# Nanobody mutations against the KH domain of the GTPase Era

Target, the KH type-2 domain of Era from Syntrophus aciditrophicus: THKEIPYSSAVVVDAFKEDEARNLIRISATINVEKESQKGIIIGKKGTMLKEIGTRARVDMEKFFATRIFLELFVRVRK

Starting binder, a nanobody (VHH) of 124 residues: EVQLVESGGGLVKPGGSLRLSCAASGFTFSDYAMAWFRQAPGKEREFVSAINVFGSTRYADSVKGRFTISRDNAKNSLYLQMNSLRAEDTAVYYCAADASNFYQVLEYGGAEYWGQGTLVTVSS

Folding the sequences together gives this model.
């Protein structure tokens, strides 16, 4: 997703965990930005942009892995 | 019809404790991330705490260590245990729900459903 995301962002996968009991994969990822203003853009008003980004990513991952995905996604300012 | 009904608010002295409840109906409670917000007189509604469908929790810095969020999926209920209450905790407390399960969506007020609120007053 780095190729498809704005240039100043970096995405880090913090955890990747198979949960056989629930038949899904749990993934935690962080979108690192340099400035608070960039965080606000990625989250969007009332979280709408982050919701769209996260939902799109989860759907793509479910297709790729052929498994249900529970995605945790955080936007953090990091210099 | 979705309903979120808060209860347990009241008047309490500084240093006291109070437990808030939120009864949910009209949706599959176990599929929703839940959160508490509060709004003090003359201030914007602010995030207090959230709990996702797996039980992982987040807290605003101002309440961390004093408040505990929990959920009981069998009773379709969300709880907030508030300890060591301070005057600045005085506010109307709201229950919120969202199916997306992204904490920052809730944190920024993107919840699909909101309750009507319960008043907590901390005063001597």
């Amino acid at each position: 997703t780095h190729k498809e995301i704005p240039y100043s962002s970096a995405v880090v996968v913090d955890a990747f965990k198979e949960d056989e009991a629930r038949n899904l994969i749990r993934i935690s990822a962080t979108i690192n930005v340099e400035k608070e203003s960039q965080k606000g853009i990625i989250i969007g008003k009332k979280g709408t942009m982050l919701k769209e980004i996260g939902t799109r990513a989860r759907v793509d991952m479910e297709k790729f892995f052929a498994t249900r995905i529970f995605l945790e996604l955080f936007v953090r300012v990091r210099k | 019809e979705v309903q979120l009904v808060e209860s347990g608010g009241g008047l309490v002295k500084p240093g006291g404790s109070l437990r808030l409840s939120c009864a949910a109906s009209g949706f599959t409670f176990s599929d929703y991330a839940m959160a508490w917000f509060r709004q003090a007189p003359g201030k914007e509604r602010e995030f207090v705490s959230a709990i996702n469908v797996f039980g992982s929790t987040r807290y605003a810095d101002s309440v961390k260590g004093r408040f505990t969020i929990s959920r009981d999926n069998a009773k379709n209920s969300l709880y907030l245990q508030m300890n060591s209450l301070r005057a600045e905790d005085t506010a109307v407390y709201y229950c919120a729900a969202d199916a997306s399960n992204f904490y920052q969506v809730l944190e920024y007020g993107g919840a699909e459903y909101w309750g009507q609120g319960t008043l907590v007053t901390v005063s001597s």

The site spans helices and strands of the target. The helices supply nonpolar I43 and L50 and basic K51 and R58, while K46, G47 and R68 lie in loops. The strands supply L24, R26 and the stretch from F70 to V75.

Residues are numbered sequentially along each chain, not by an antibody scheme. All structures and binding effects here are predicted by computation, and none is measured at the bench. Each trial is compared with the working design, the best variant up to that point.

## Trial 1: N52L + F102I

Problem: How does the starting binder respond to N52L in CDR2 with F102I in CDR3?

Solution: It ranks far higher, and this variant becomes the working design. L52 rests against target E72, to which the asparagine hydrogen-bonds. Position 102 keeps target L73 and trades G54 and L71 for L50. Elsewhere, binder D31 gains a salt bridge to target R68, the binder's G110 backbone bonds to target K51, and binder N101 loosens from target F70. Isoleucine may suit the nonpolar patch better than a ring, but neither mutation is tested alone.

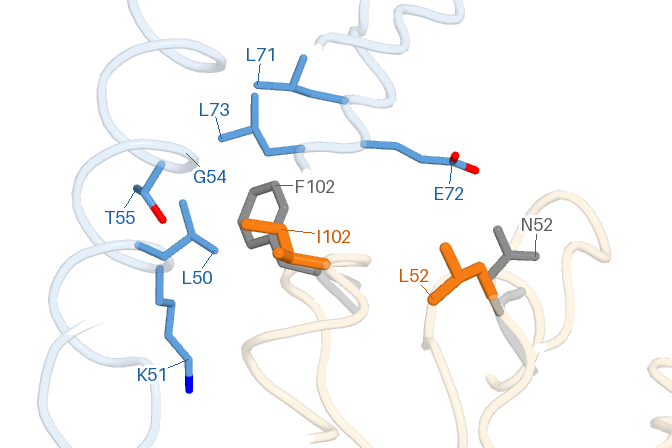
F102I and N52L near target L50, E72 and L73, with old side chains gray, new ones orange and target residues blue. The close-ups each come from a single predicted structure, whose polar contacts are dashed; a bond that most other predictions lack is treated as absent in the text.

## Trial 2: R58Y + E112D

Problem: What follows from the binder mutations R58Y in CDR2 and E112D in CDR3?

Solution: The predicted effect is positive, and both are carried forward. Tyrosine lies against target F74, as arginine does. Whereas E112 only grazes target K51, D112 forms a salt bridge with it, and the binder's G110 backbone lets go of that lysine. The charge pair plausibly helps, though aromatic packing may also contribute.

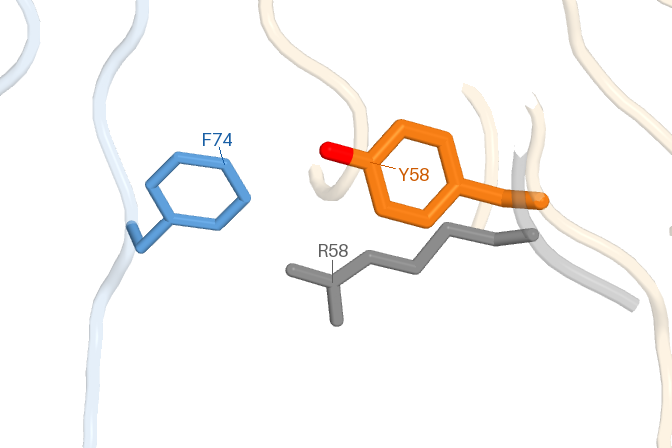
Binder R58Y beside target F74.

## Trial 3: F54I

Problem: What does F54I do in CDR2?

Solution: The variant is expected to be a much weaker binder, so F54 stays. Isoleucine keeps target R26 and F70 but loses L24, and a new hydrogen bond from binder S56 to target E72 does not compensate. The broad ring probably covers this strand surface better.

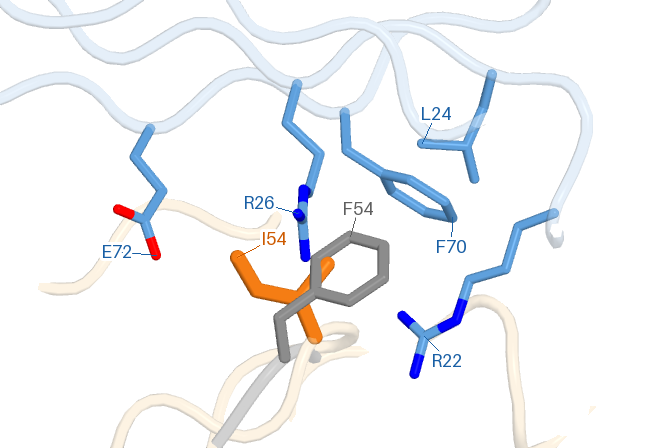
F54I with target L24, R26 and F70.

## Trial 4: L52K + G110W

Problem: How does L52K in CDR2 fare alongside G110W in CDR3?

Solution: The pair ranks far lower and is dropped. In the working design, L52 touches target E72, and G110 makes a backbone-to-backbone hydrogen bond with target K46. The variant cannot be placed reliably on the target, so there are no new contacts to explain the result.

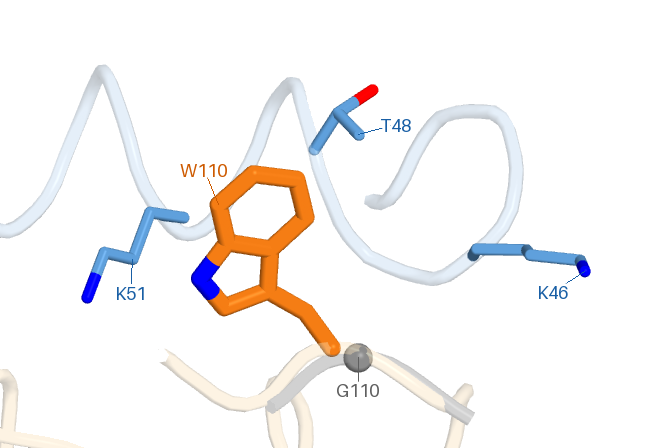
G110W near target K46, T48 and K51.

## Trial 5: N101I + Y103F

Problem: What happens when N101I + Y103F makes CDR3 less polar?

Solution: The predicted effect is negative, and neither is kept. I101 settles against target F70 and L71, which asparagine only brushes, but F103 loses the tyrosine's contact with target F74. Binder L52 and F54 also slip from target E72 and L24, respectively. These losses seem to outweigh the added packing.

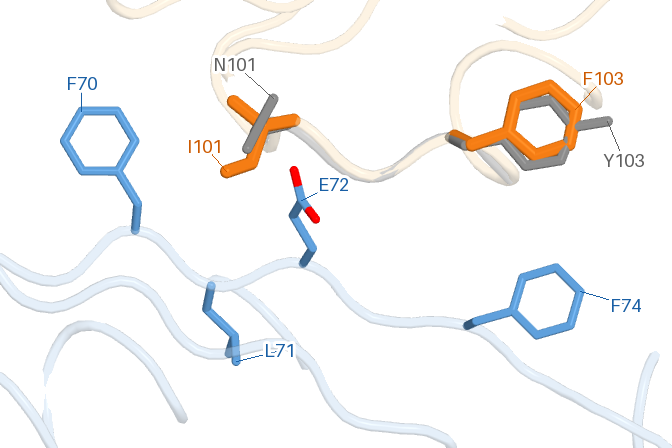
N101I and Y103F with target F70, L71 and F74.

## Trial 6: V105T + Y108N

Problem: Where does V105T + Y108N, with small polar side chains in CDR3, rank?

Solution: It ranks lower and is set aside. Valine lies against target L50 and K51, while threonine keeps K51, loses L50 and hydrogen-bonds to the G47 backbone. N108 retains target K46 but lacks the tyrosine's reach to I43. Either loss of nonpolar contact could be responsible.

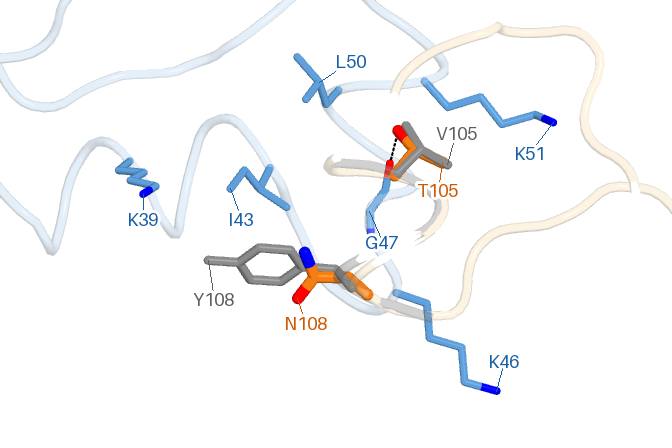
V105T and Y108N among target I43, K46, G47, L50 and K51.

## Trial 7: Y58W + Q104N

Problem: What comes of enlarging a CDR2 ring with Y58W while shortening a CDR3 amide with Q104N?

Solution: A much weaker binder is expected, and the working design stands. W58 still meets target F74. N104 keeps target I43 and the hydrogen bond to the V75 backbone, but exchanges F74 for L50. Binder F54 shifts from target L24 to E72, while binder L52 and V105 pick up target F74 and G47, respectively. This rearrangement reveals no clear cause for so large a drop.

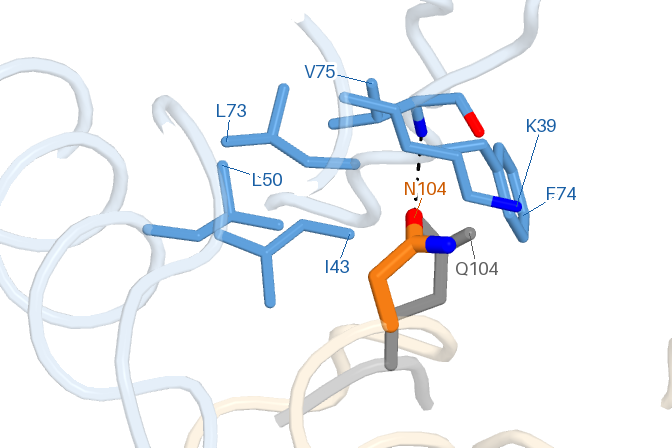
Q104N with target I43, L50, F74 and V75.

## Trial 8: Y103L

Problem: What is the effect of Y103L alone in CDR3?

Solution: The predicted effect is negative, so tyrosine remains. Unlike Y103, which leans on target F74, leucine finds no lasting partner. Binder L52 also loses target E72, and binder S100 loses target K51. Since phenylalanine likewise lets go of F74, the tyrosine hydroxyl may help position the loop.

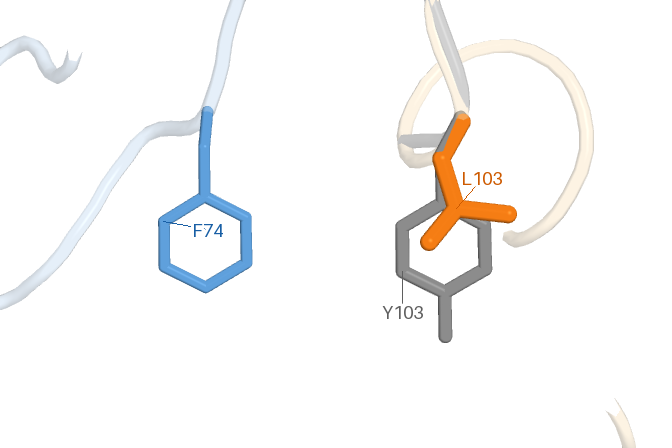
Y103L beside target F74.

## Trial 9: N101G + I102N

Problem: How do the neighbouring CDR3 mutations N101G + I102N compare with the working design?

Solution: They rank far lower and are discarded. Glycine gives up the light contacts of N101. N102 keeps target L50 but replaces packing against L73 with a hydrogen bond to its backbone. Binder V105 gains target G47, and binder F54 loses target L24. A polar group in a nonpolar patch, a floppier loop, or both may be the cause.

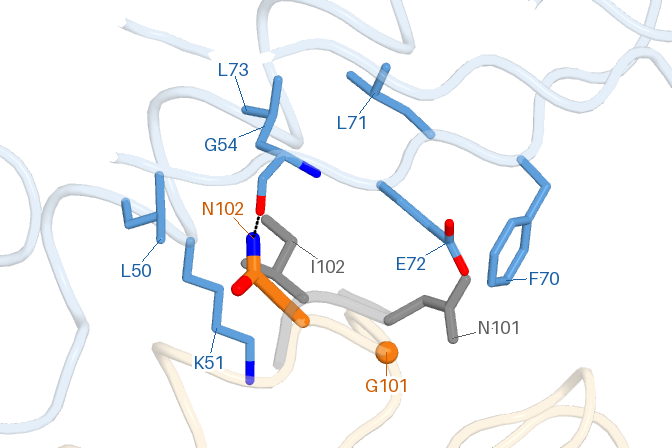
I102N and N101G with target L50, F70 and L73.

## Trial 10: I102Y + G110W

Problem: What results when I102Y + G110W adds aromatic rings to CDR3?

Solution: The predicted effect is strongly negative, and both are rejected. No dependable complex emerges, leaving nothing to compare with I102 on target L50 and L73, or with the G110 bond to target K46. G110W also appears in trial 4, which makes it a suspect, but it is never isolated.

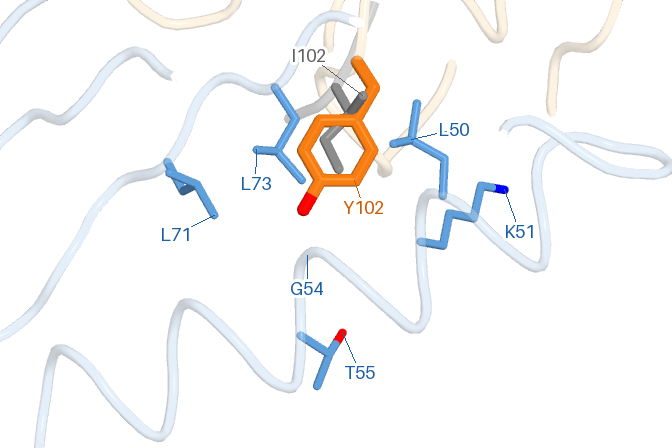
I102Y near target L50, G54 and L73.

## Trial 11: I102Q

Problem: How does the single CDR3 mutation I102Q fare?

Solution: It is expected to give a weaker binder, so I102 stays. Glutamine hydrogen-bonds to the target backbone at L71 and L73 and touches E72 and L73, but loses the isoleucine's contact with L50. Binder V105 gains target G47. The new bonds probably fail to repay the cost of taking an amide out of water.

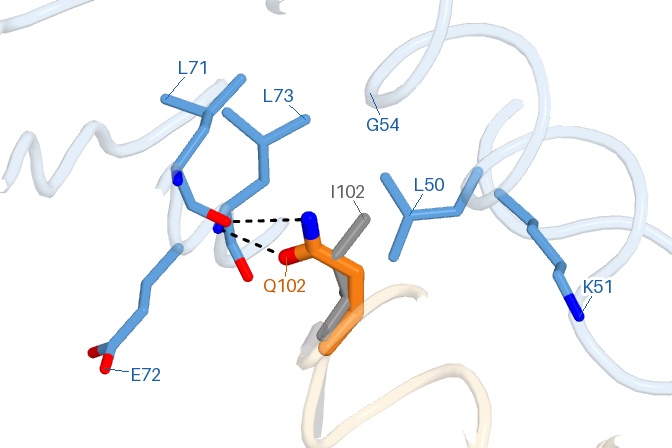
I102Q with target L50, L71, E72 and L73.

## Trial 12: D112Y

Problem: What happens when D112Y swaps a CDR3 acid for a ring?

Solution: The variant ranks far lower, and D112 is retained. Tyrosine lies against target K51 but cannot form the salt bridge. Although the binder's G110 backbone regains its bond to K51, a well-placed negative charge appears to matter more.

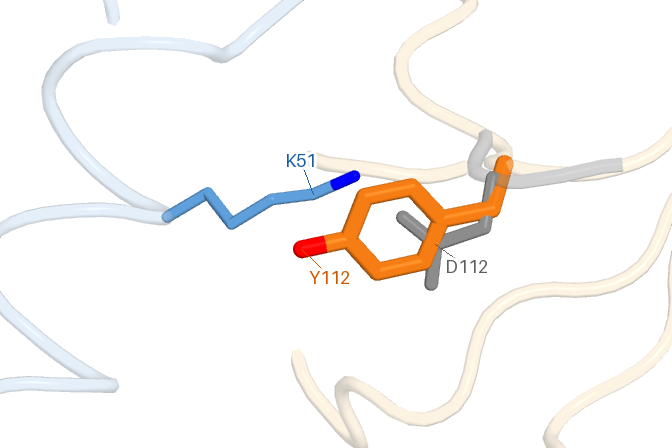
D112Y beside target K51.

## Trial 13: A99R

Problem: What does the long, basic side chain of A99R do in CDR3?

Solution: The variant is expected to be a stronger binder and becomes the working design. Alanine has no consistent target contact, whereas R99 lies against target R58. Meanwhile, binder S100 eases off target K51. The like charges are close, but arginines can stack their flat ends, and such packing may outweigh the repulsion.

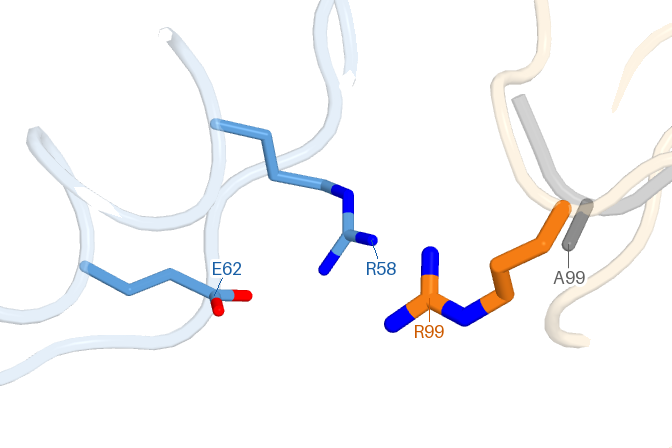
A99R with target R58 and E62.

## Trial 14: S100Q + I102L

Problem: With R99 in place, where does S100Q + I102L in CDR3 rank?

Solution: It ranks far lower and is not adopted. Serine only skims the target, while Q100 hydrogen-bonds to target T55 and R58. L102 keeps target L50 and L73 and adds E72. These richer contacts do not explain the decline, and neither mutation can be singled out.

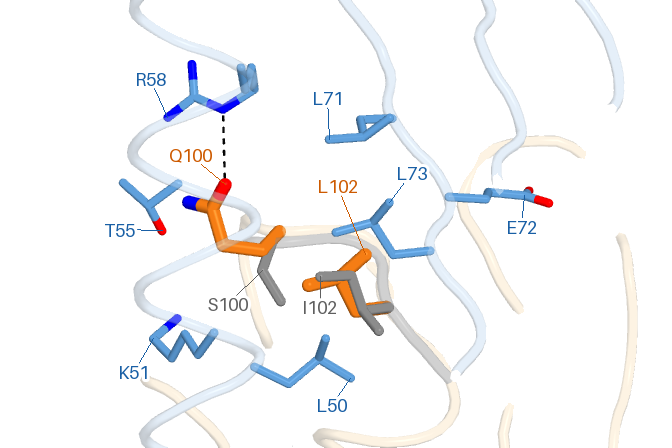
I102L and S100Q among target L50, T55, R58 and L73.

## Trial 15: F54I + Y108G

Problem: What follows when F54I in CDR2 is paired with Y108G in CDR3?

Solution: The predicted effect is strongly negative, so both rings stay. I54 holds target R26 but loses L24 and F70. G108 gives up the tyrosine's packing against target I43 and K46, merely brushing K46 and G47. F54I is very costly alone, so the share due to Y108G is unclear. Binder S100 regains target K51, which is not enough.

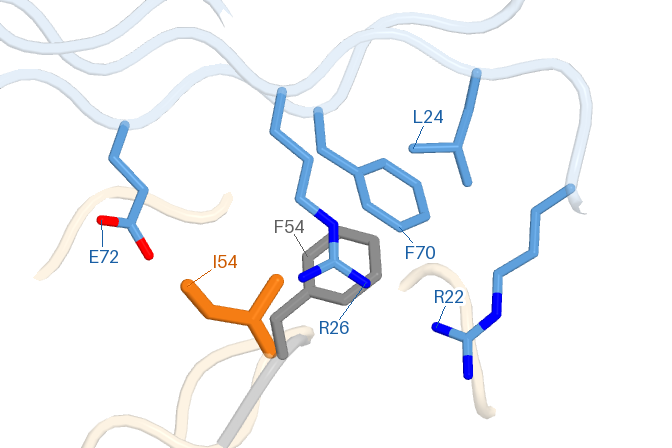
F54I near target L24, R26 and F70.

## Trial 16: S56W + V105G

Problem: How does S56W in CDR2 combine with V105G in CDR3?

Solution: The variant is expected to be a much weaker binder and is dropped. Tryptophan, like serine, hardly reaches target E72. Glycine loses the valine's packing against target L50 and K51. Binder I102 gains target G54, but binder L52 and Q104 lose target E72 and I43, respectively. The missing valine is a plausible cause, though untested alone.

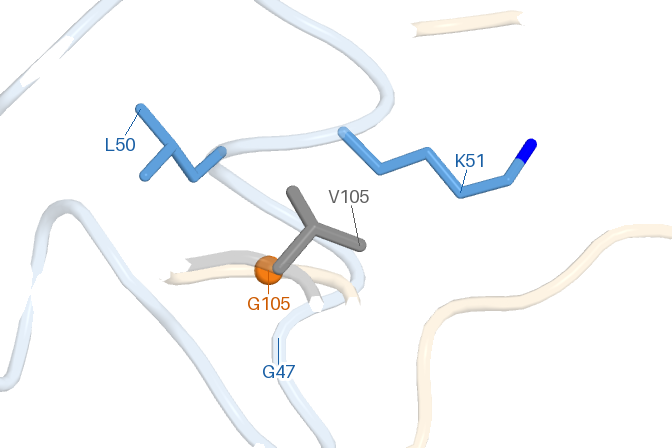
V105G with target G47, L50 and K51.

## The final design and what the target wants

The best design carries N52L + R58Y + A99R + F102I + E112D. It ranks far higher than the start, and its interface is predicted with confidence.

Final sequence: EVQLVESGGGLVKPGGSLRLSCAASGFTFSDYAMAWFRQAPGKEREFVSAILVFGSTYYADSVKGRFTISRDNAKNSLYLQMNSLRAEDTAVYYCAADRSNIYQVLEYGGADYWGQGTLVTVSS

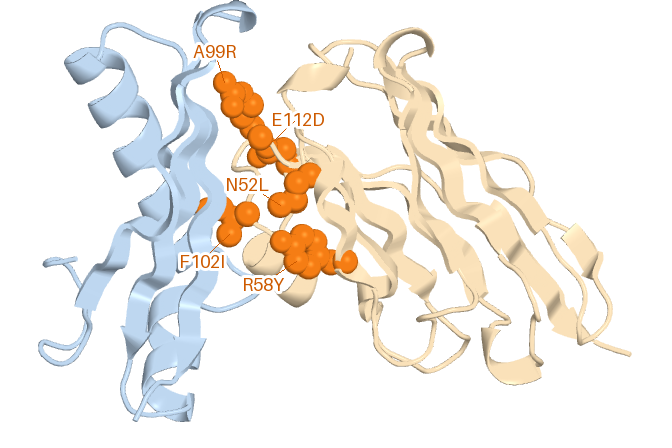
The whole final complex, with the target pale blue, the binder pale orange and side chains that differ from the start as orange spheres.

In the binder's CDR3, the predictions favor branched nonpolar side chains around target L50: isoleucine at 102 and, less certainly, valine at 105. They also favor tyrosine at 103, arginine at 99 against target R58, and aspartate at 112, which joins binder D98 in pairing with target K51. Paired mutations suggest keeping Q104 on the target's V75 backbone, Y108 over target I43 and K46, and glycine at 110.

In CDR2, they favor the aromatic F54 across target L24, R26 and F70, with binder V53 also on F70. Binder L52 and Y58 have support only as members of pairs. D31 in CDR1 adds a salt bridge to target R68.

The predictions argue against trimming the binder's interface rings, removing the charge at 112 or making 102 polar, and probably against bulk at 110. In these trials, extra hydrogen bonds do not make up for lost nonpolar packing.